# Minibinder design review: thioredoxin domain-containing protein

The target is a thioredoxin domain-containing protein.

Target sequence: MRKRFLFTALALFFLATAESFAQALQRHNLVPEINLPQPNGEKLALSSLRGKYVLVDFWASWCMPCKKENKYLKQAYKEFKGKNFVILSVSIDRPKDKDTWQDAIKIEGMVWHNVWDSDGKTAEKYGVTSIPAPFLIDPEGNLLSQGDNLRANDLMKTLKKYIK

Starting binder sequence: QYTSDDYIAEEAVDFRGEKYVIVYYKNPKTGEWLSLFVKVKDGKLIFKYYDREAGKLKEDPEVSSDDPKLLEAIKELLAQ

Modelled complex:
């Protein structure tokens, strides 16, 4: 009885959980939460930006390709700042590089939202394996685009597709 | 905050013990937005860029403005 119930319950549990995961992913396409400290130490949550398009930018102060993307981020900021659009840059700089991260924000002219993923766990939840790693989030928290579609000259093309 | 066709002045920042305003300026040759550090000296705007080789800010000899609206906006931001 006990082993027979366990096998039956386990099989039903696997089927139910698989279907639930698939339905959740299709229905919402919600991205993982971000709730991380800004340079002043005060936390900023991605969920606090609901109602806006959010370009999430995983970067680091040591990442030269990330810095090369910055000119495209500045253009997007200028062009879209009045169109319900914000940028949220998420640094994966290690604790030993905190001062370098804070300097780089200013040197690179990143006047938008900046937060610090000092243990890399937020980047891990996003499946980030290399940087720069951009994600475009709609006003309801759903993923619209990611990766190469949000890089270099394709950034503005993609933003214009979704943000009117 | 101050916005025009050519530049955006945001908020004052402290950079290595000195107060500046980050200003976006459109490169007239490439159309790309540059970020510059701006302060006021003797009633005039001083535009600086970060020289990565020298590791410090330097005056940009090619960027200037006598726009009185920009000057006033920078003064207000620096006073905060």
């Amino acid at each position: 009885m006990r082993k027979r119930f366990l096998f039956t319950a386990l099989a039903l549990f696997f089927l139910a959980t698989a279907e639930s995961f698939a339905q959740a992913l299709q229905r919402h396409n919600l991205v993982p939460e971000i709730n991380l400290p800004q340079p002043n130490g005060e936390k900023l949550a991605l969920s606090s930006l609901r109602g806006k398009y959010v370009l999430v930018d995983f970067w680091a102060s040591w990442c030269m390709p990330c810095k090369k993307e910055n000119k495209y981020l500045k253009q997007a900021y200028k062009e879209f700042k009045g169109k319900n659009f914000v940028i949220l840059s998420v640094s994966i700089d290690r604790p030993k590089d905190k001062d370098t991260w804070q300097d780089a924000i200013k040197i690179e002219g990143m006047v938008w939202h900046n937060v610090w993923d000092s243990d890399g766990k937020t980047a891990e939840k996003y499946g980030v394996t290399s940087i720069p790693a951009p994600f475009l989030i709609d006003p309801e928290g759903n993923l619209l685009s990611q990766g190469d579609n949000l890089r270099a000259n394709d950034l503005m093309k993609t933003l214009k597709k979704y943000i009117k | 905050q101050y916005t025009s066709d050519d530049y955006i002045a945001e908020e004052a920042v402290d950079f290595r013990g000195e107060k500046y305003v980050i200003v976006y300026y459109k490169n007239p040759k490439t159309g790309e937005w540059l970020s510059l550090f701006v302060k006021v000296k003797d009633g005039k705007l001083i535009f600086k860029y970060y020289d990565r080789e020298a590791g410090k800010l330097k005056e940009d000899p090619e960027v200037s403005s006598d726009d009185p609206k920009l000057l006033e906006a920078i003064k207000e931001l620096l006073a905060q």

All structures and binding outcomes here come from computed models of the complex, and none is measured.

## The central strands

The first step, I22L, decreases predicted affinity. On the binder's second strand, Ile22 rests against target Lys106 and Val111, whereas leucine keeps only Val111. The two side chains are the same size, so the position of the branch probably matters. The starting design remains the parent.

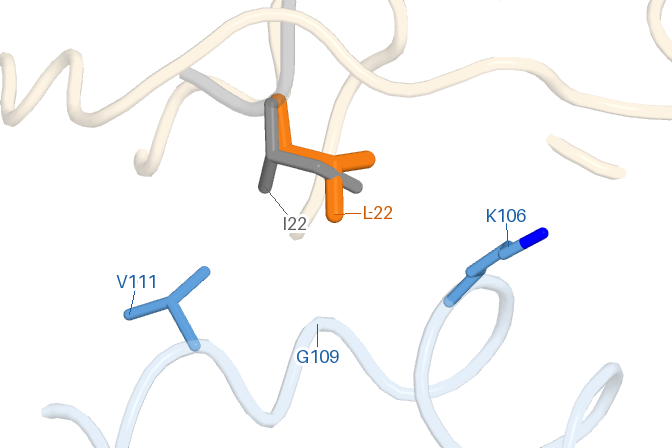
Binder mutation I22L near target Lys106, Gly109 and Val111, with the old side chain gray, the new one orange and target residues blue. Here and below, any dashes link polar atoms that lie close in one sampled model; the discussion ignores those that don't recur across predictions.

Y50M is predicted to destabilize the complex severely. Binder Tyr50, on the fourth strand, lies against target Ile107, and with methionine the model finds no reliable binding arrangement. A flexible chain may cover Ile107 less well than a rigid ring. Tyr50 stays.

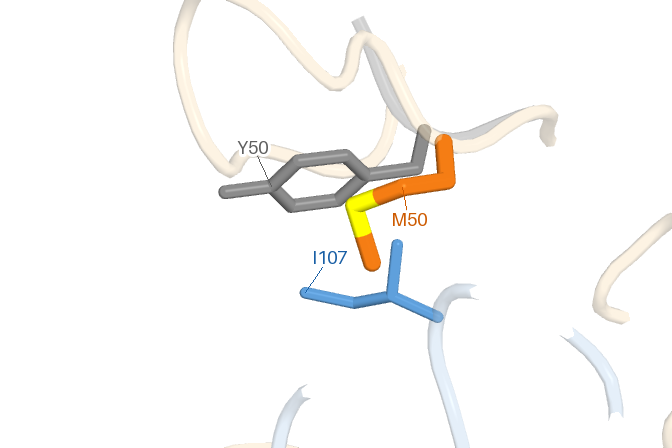
Y50M, overlaid on the parent's pose beside target Ile107.

Y24L increases predicted affinity and becomes the parent. On the second strand, binder Tyr24 contacts target Lys74, Tyr77 and Val111 and hydrogen-bonds to the Gly109 backbone. Leucine trades that bond for packing against Gly109 and keeps the other partners. Elsewhere, binder Gln1 gains a hydrogen bond to target Lys81, while binder Val13 and Trp33 reach target Lys106 and Lys74, respectively. The smaller side chain may let the surrounding surfaces settle together.

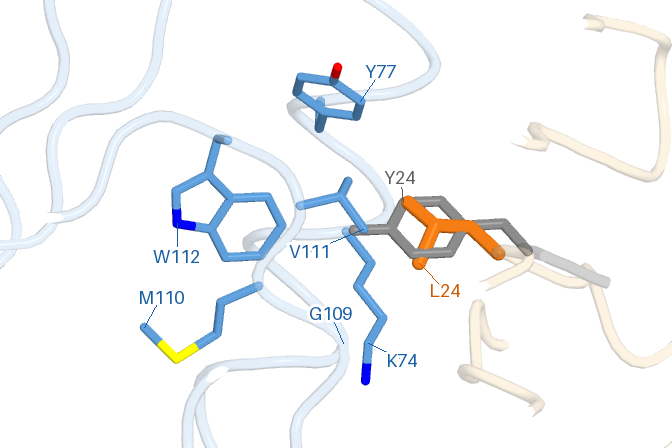
Y24L among target Lys74, Tyr77, Gly109 and Val111.

## The Lys106–Ile107 patch and the Lys74 helix

Together, F15M and R16A are expected to hurt badly. In the parent, Phe15 on the first strand covers target Lys106 and Ile107, and the adjoining loop residue Arg16 forms a salt bridge with target Asp103. The variant cannot be placed with confidence and is dropped. Ring and charge disappear at once, so their effects cannot be separated.

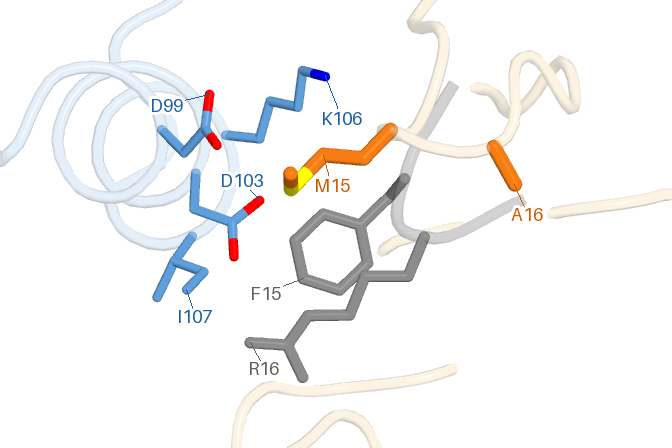
F15M and R16A, overlaid on the parent's pose near target Asp103, Lys106 and Ile107.

With S35E, the design is far less likely to bind, by the model. The parent's Ser35, on the third strand, only grazes target Lys74, Ile107, Glu108 and Gly109. Glutamate yields no dependable complex, perhaps because it lacks room and brings a negative charge near Glu108 and backbone carbonyls. Serine is retained.

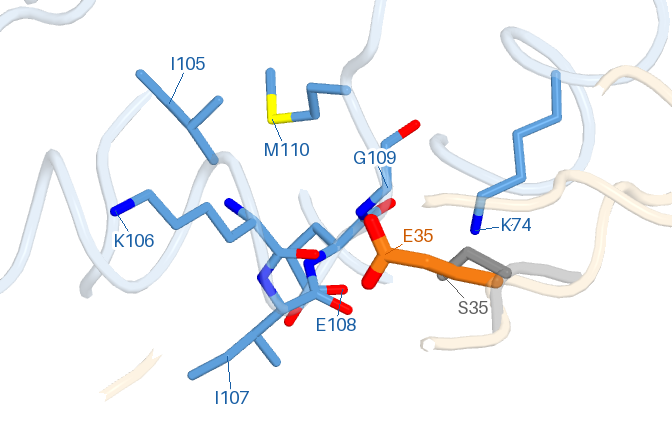
S35E, overlaid on the parent's pose near target Lys74, Ile107, Glu108 and Gly109.

Combining L24Y and W33D leaves predicted affinity about level. Binder Tyr24 recovers its hydrogen bond to the target's Gly109 backbone. On the third strand, Trp33's packing against target Lys74, Gln75 and Lys78 gives way to Asp33's backbone hydrogen bond with Lys74 and salt bridge with Lys78. The binder's N-terminal loop gains contacts through Asp6 and Tyr7 and loses others through Gln1, Ser4 and Ile8. Since Tyr24 alone fares worse than leucine, an acid beside these lysines may be compensating. The parent is unchanged.

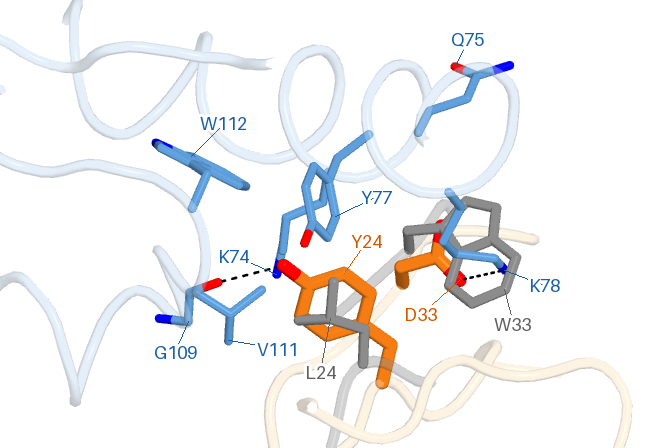
L24Y and W33D with target Lys74, Gln75, Tyr77, Lys78 and Gly109.

F15Q sharply decreases predicted affinity. Binder Phe15 no longer offers a ring to target Lys106 and Ile107, and the binder's placement becomes uncertain. Binder Arg16 is intact here, so replacing the ring with a polar amide is enough to do the damage.

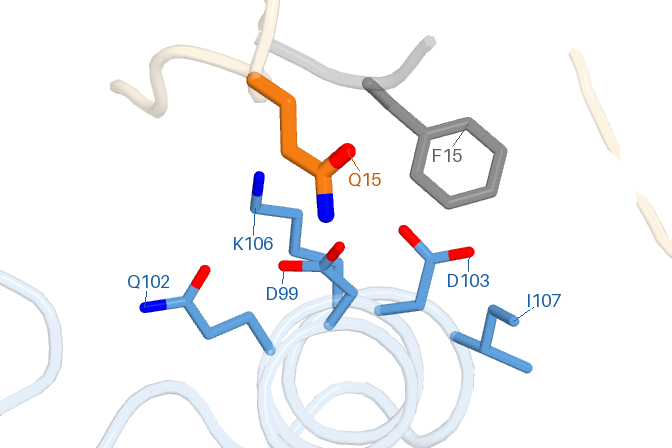
F15Q, overlaid on the parent's pose near target Asp103, Lys106 and Ile107.

F15D is predicted to be very damaging too. Aspartate could in principle pair with target Lys106, but no credible complex emerges. The patch appears to need nonpolar cover for Ile107 and the lysine's hydrocarbon stem, and nearby target Asp103 may also repel an acid. The parent keeps Phe15.

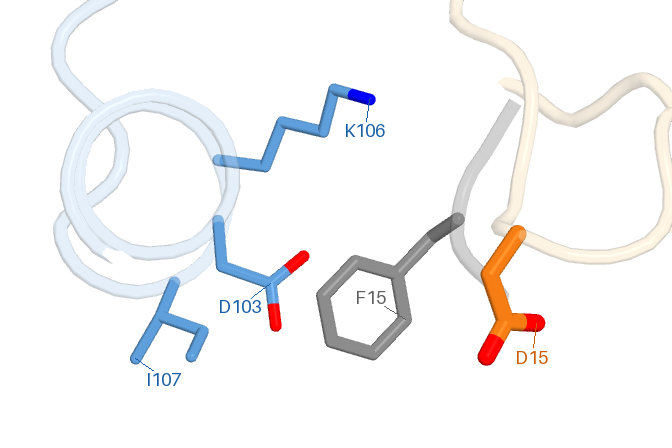
F15D, overlaid on the parent's pose beside target Asp103, Lys106 and Ile107.

The pair I22A and Y50Q is predicted to destabilize the complex greatly and is discarded. It shortens the binder side chain facing target Lys106 and Val111 and removes a ring from target Ile107, leaving no trustworthy arrangement. Both positions are sensitive to single mutations, so either could be responsible.

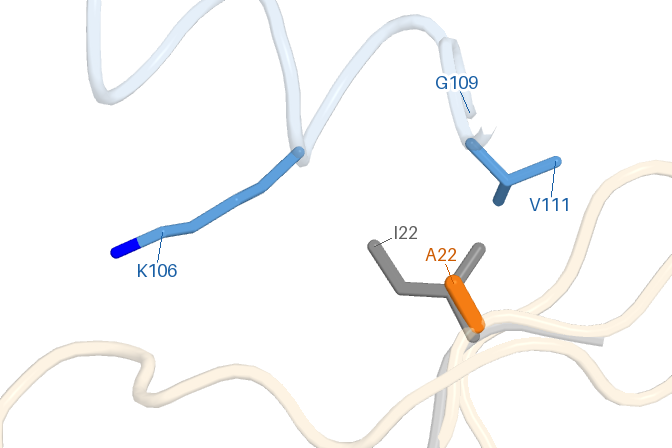
I22A, overlaid on the parent's pose near target Lys106, Gly109 and Val111.

Q1Y with F15V makes binding much less likely in the model. The parent's Gln1 hydrogen-bonds to target Lys81 and its Phe15 covers target Lys106 and Ile107, but the variant is too uncertain for its contacts to be read. The other Phe15 replacements suggest that valine, though nonpolar, is a poor substitute for the ring, but Q1Y may contribute. Neither is kept.

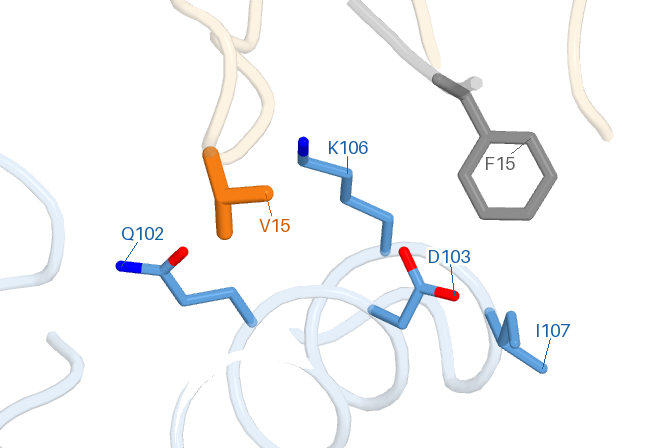
F15V, overlaid on the parent's pose near target Asp103, Lys106 and Ile107.

## The third strand and the flanking loops

Predicted affinity decreases with I8F and E32Q, so the parent stands. In the binder's N-terminal loop, Phe8 meets the same target residues as Ile8: Tyr77, Lys78 and Lys81. On the third strand, Glu32 packs against target Lys71 and forms a salt bridge with it, while Gln32 hardly reaches it. The lost charge pair is a plausible cause, although this step does not isolate it.

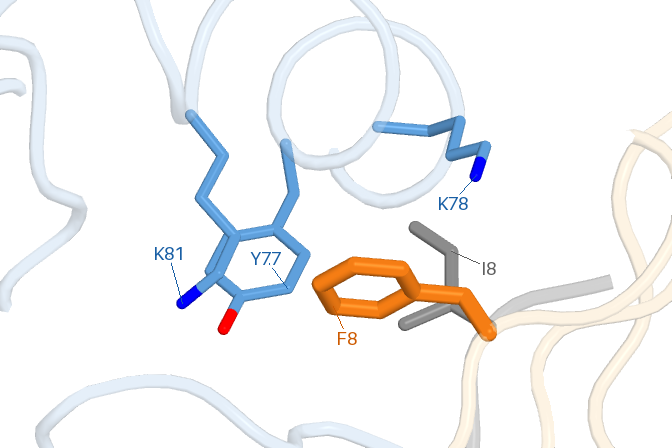
I8F beside target Tyr77, Lys78 and Lys81.

F37L is predicted to be tolerated, with no clear gain, and is not carried forward. Binder Phe37, on the third strand, sits against target Lys106 and Ile107, whereas leucine only brushes Lys106. Meanwhile, binder Phe15 reaches target Asp103 and binder Ser35 hydrogen-bonds to the target's Gly109 backbone, which may offset the loss.

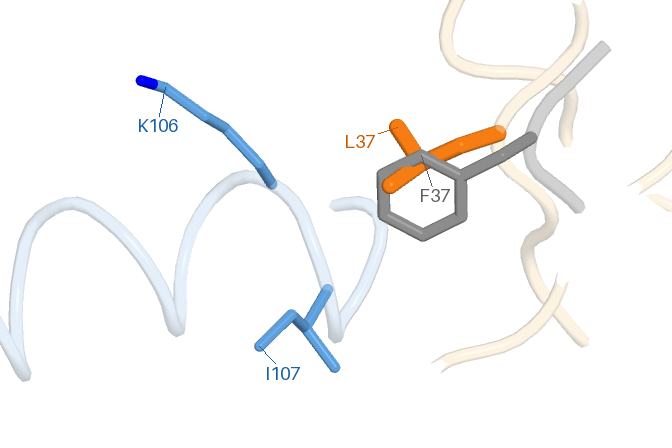
F37L beside target Lys106 and Ile107.

D6E with W33Y is expected neither to help nor to hurt, and the parent stays. Binder Tyr33 preserves tryptophan's contacts with target Lys74, Gln75 and Lys78, adding packing and a hydrogen bond with Glu79. In the binder's loop, Asp6 has no steady partner, Glu6 just skims target Lys78, and Asp5 gains a backbone hydrogen bond to that lysine. The added contacts bring no net predicted benefit.

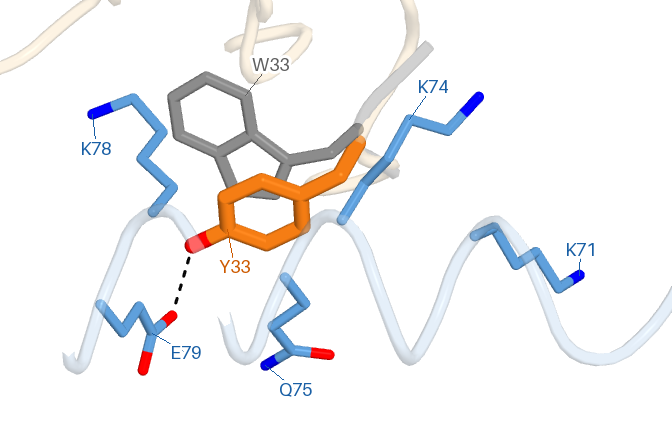
W33Y with target Lys74, Gln75, Lys78 and Glu79.

L34S and S35M together cause a large decrease in predicted affinity and are set aside. Both third-strand positions touch the target only lightly in the parent, near its Lys74, yet the variant has no convincing bound arrangement. Crowding at binder position 35 would agree with S35E, though serine at 34 could also weaken the strand.

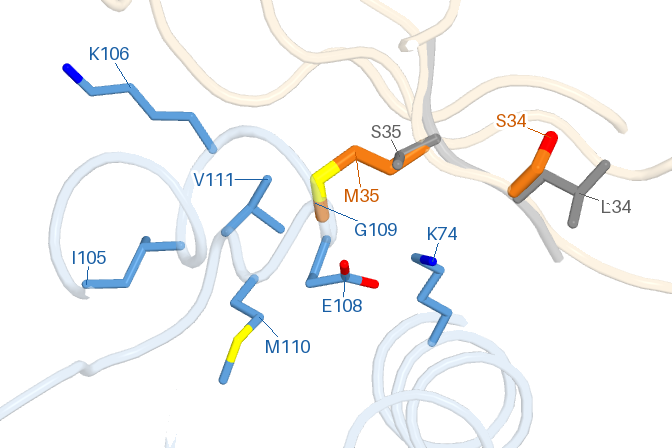
L34S and S35M, overlaid on the parent's pose near target Lys74, Glu108 and Gly109.

Y7F and L34E together are predicted to be advantageous, and both enter the parent. Binder loop position 7 has no steady target contact with either ring, and position 34 stays in marginal contact with target Lys74. Binder Ser35 gains a hydrogen bond to the target's Gly109 backbone, while binder Ser4 loses its backbone bond to target Lys78. These contacts do not readily explain the gain, though Glu34 may feel a general attraction to the lysine-rich helix.

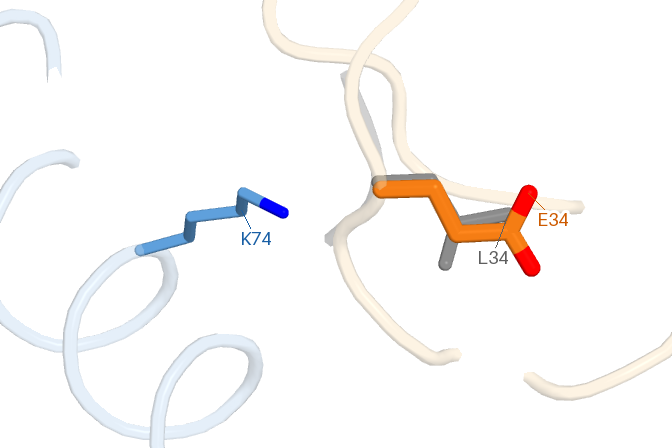
L34E near target Lys74.

E10D with R52Y is predicted to stabilize the complex, and both loop mutations are adopted. Binder Asp10 keeps glutamate's hydrogen bond to target Tyr77 and salt bridge with Lys81, but loses its packing against Tyr77. Binder Arg52 pairs with target Glu108 while lying near the positive Lys67; Tyr52 instead hydrogen-bonds to Glu108 and leans on target Ile107. Binder Trp33 also reaches target Lys71, while binder Thr3, Ile8 and Ser35 give up contacts. Less repulsion and better cover for Ile107 could explain the gain, but neither mutation is tested alone.

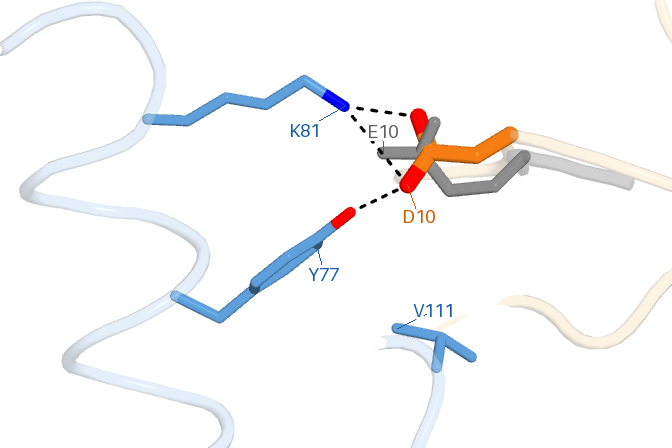
E10D with target Tyr77, Lys81 and Val111.

R16N with S35Q is expected to hurt greatly and is not adopted. The pair removes the charge that binder Arg16 offers target Asp103 and enlarges binder Ser35 beside target Gly109, and the model cannot settle on a complex. Either could matter, although every variant with a larger residue at 35 fares this way.

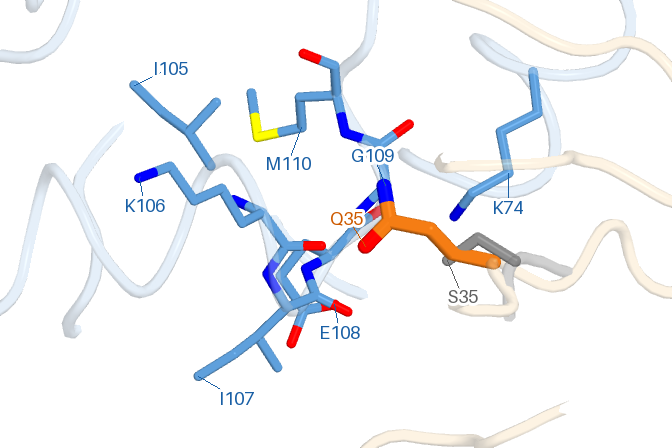
S35Q, overlaid on the parent's pose near target Lys74, Ile107, Glu108 and Gly109.

## The whole interface

The best design carries Y7F, E10D, Y24L, L34E and R52Y. Its interface is confidently modelled, and it is predicted to be far more likely to bind than the start.

Final binder sequence: QYTSDDFIADEAVDFRGEKYVIVLYKNPKTGEWESLFVKVKDGKLIFKYYDYEAGKLKEDPEVSSDDPKLLEAIKELLAQ

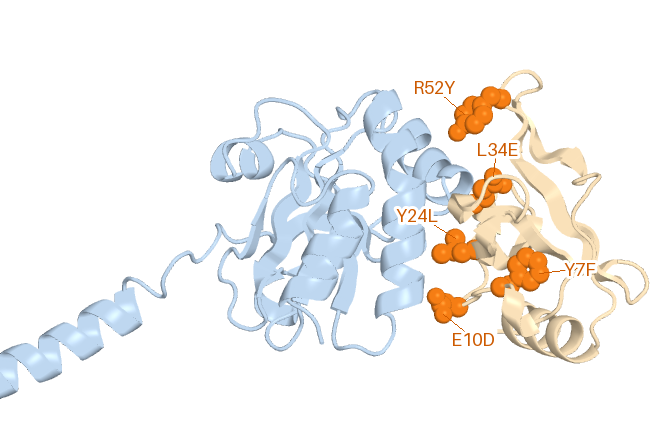
The final complex, with the target pale blue, the binder pale orange and side chains that differ from the start as orange spheres.

The predictions favor nonpolar cover over target Lys106 and Ile107, above all from aromatic rings at binder positions 15 and 50. Binder Val13, Phe37 and Tyr52 add to that cover, and position 37 also accepts leucine. Beside target Val111, they favor isoleucine over leucine at binder position 22 and leucine over tyrosine at 24. Position 33, along the target's Lys74 helix, takes tryptophan or, in combination with other mutations, tyrosine or aspartate.

Around this core, the favored design matches charges: binder Asp10 with target Lys81, binder Glu32 with target Lys71, and binder Arg16 with target Asp103, although none of these pairs is tested in isolation. The predictions argue against replacing the rings at 15 or 50 with nonaromatic side chains and against enlarging Ser35, whose light contact seems to leave little spare room. More tentatively, they also disfavor neutralizing binder Arg16 or Glu32.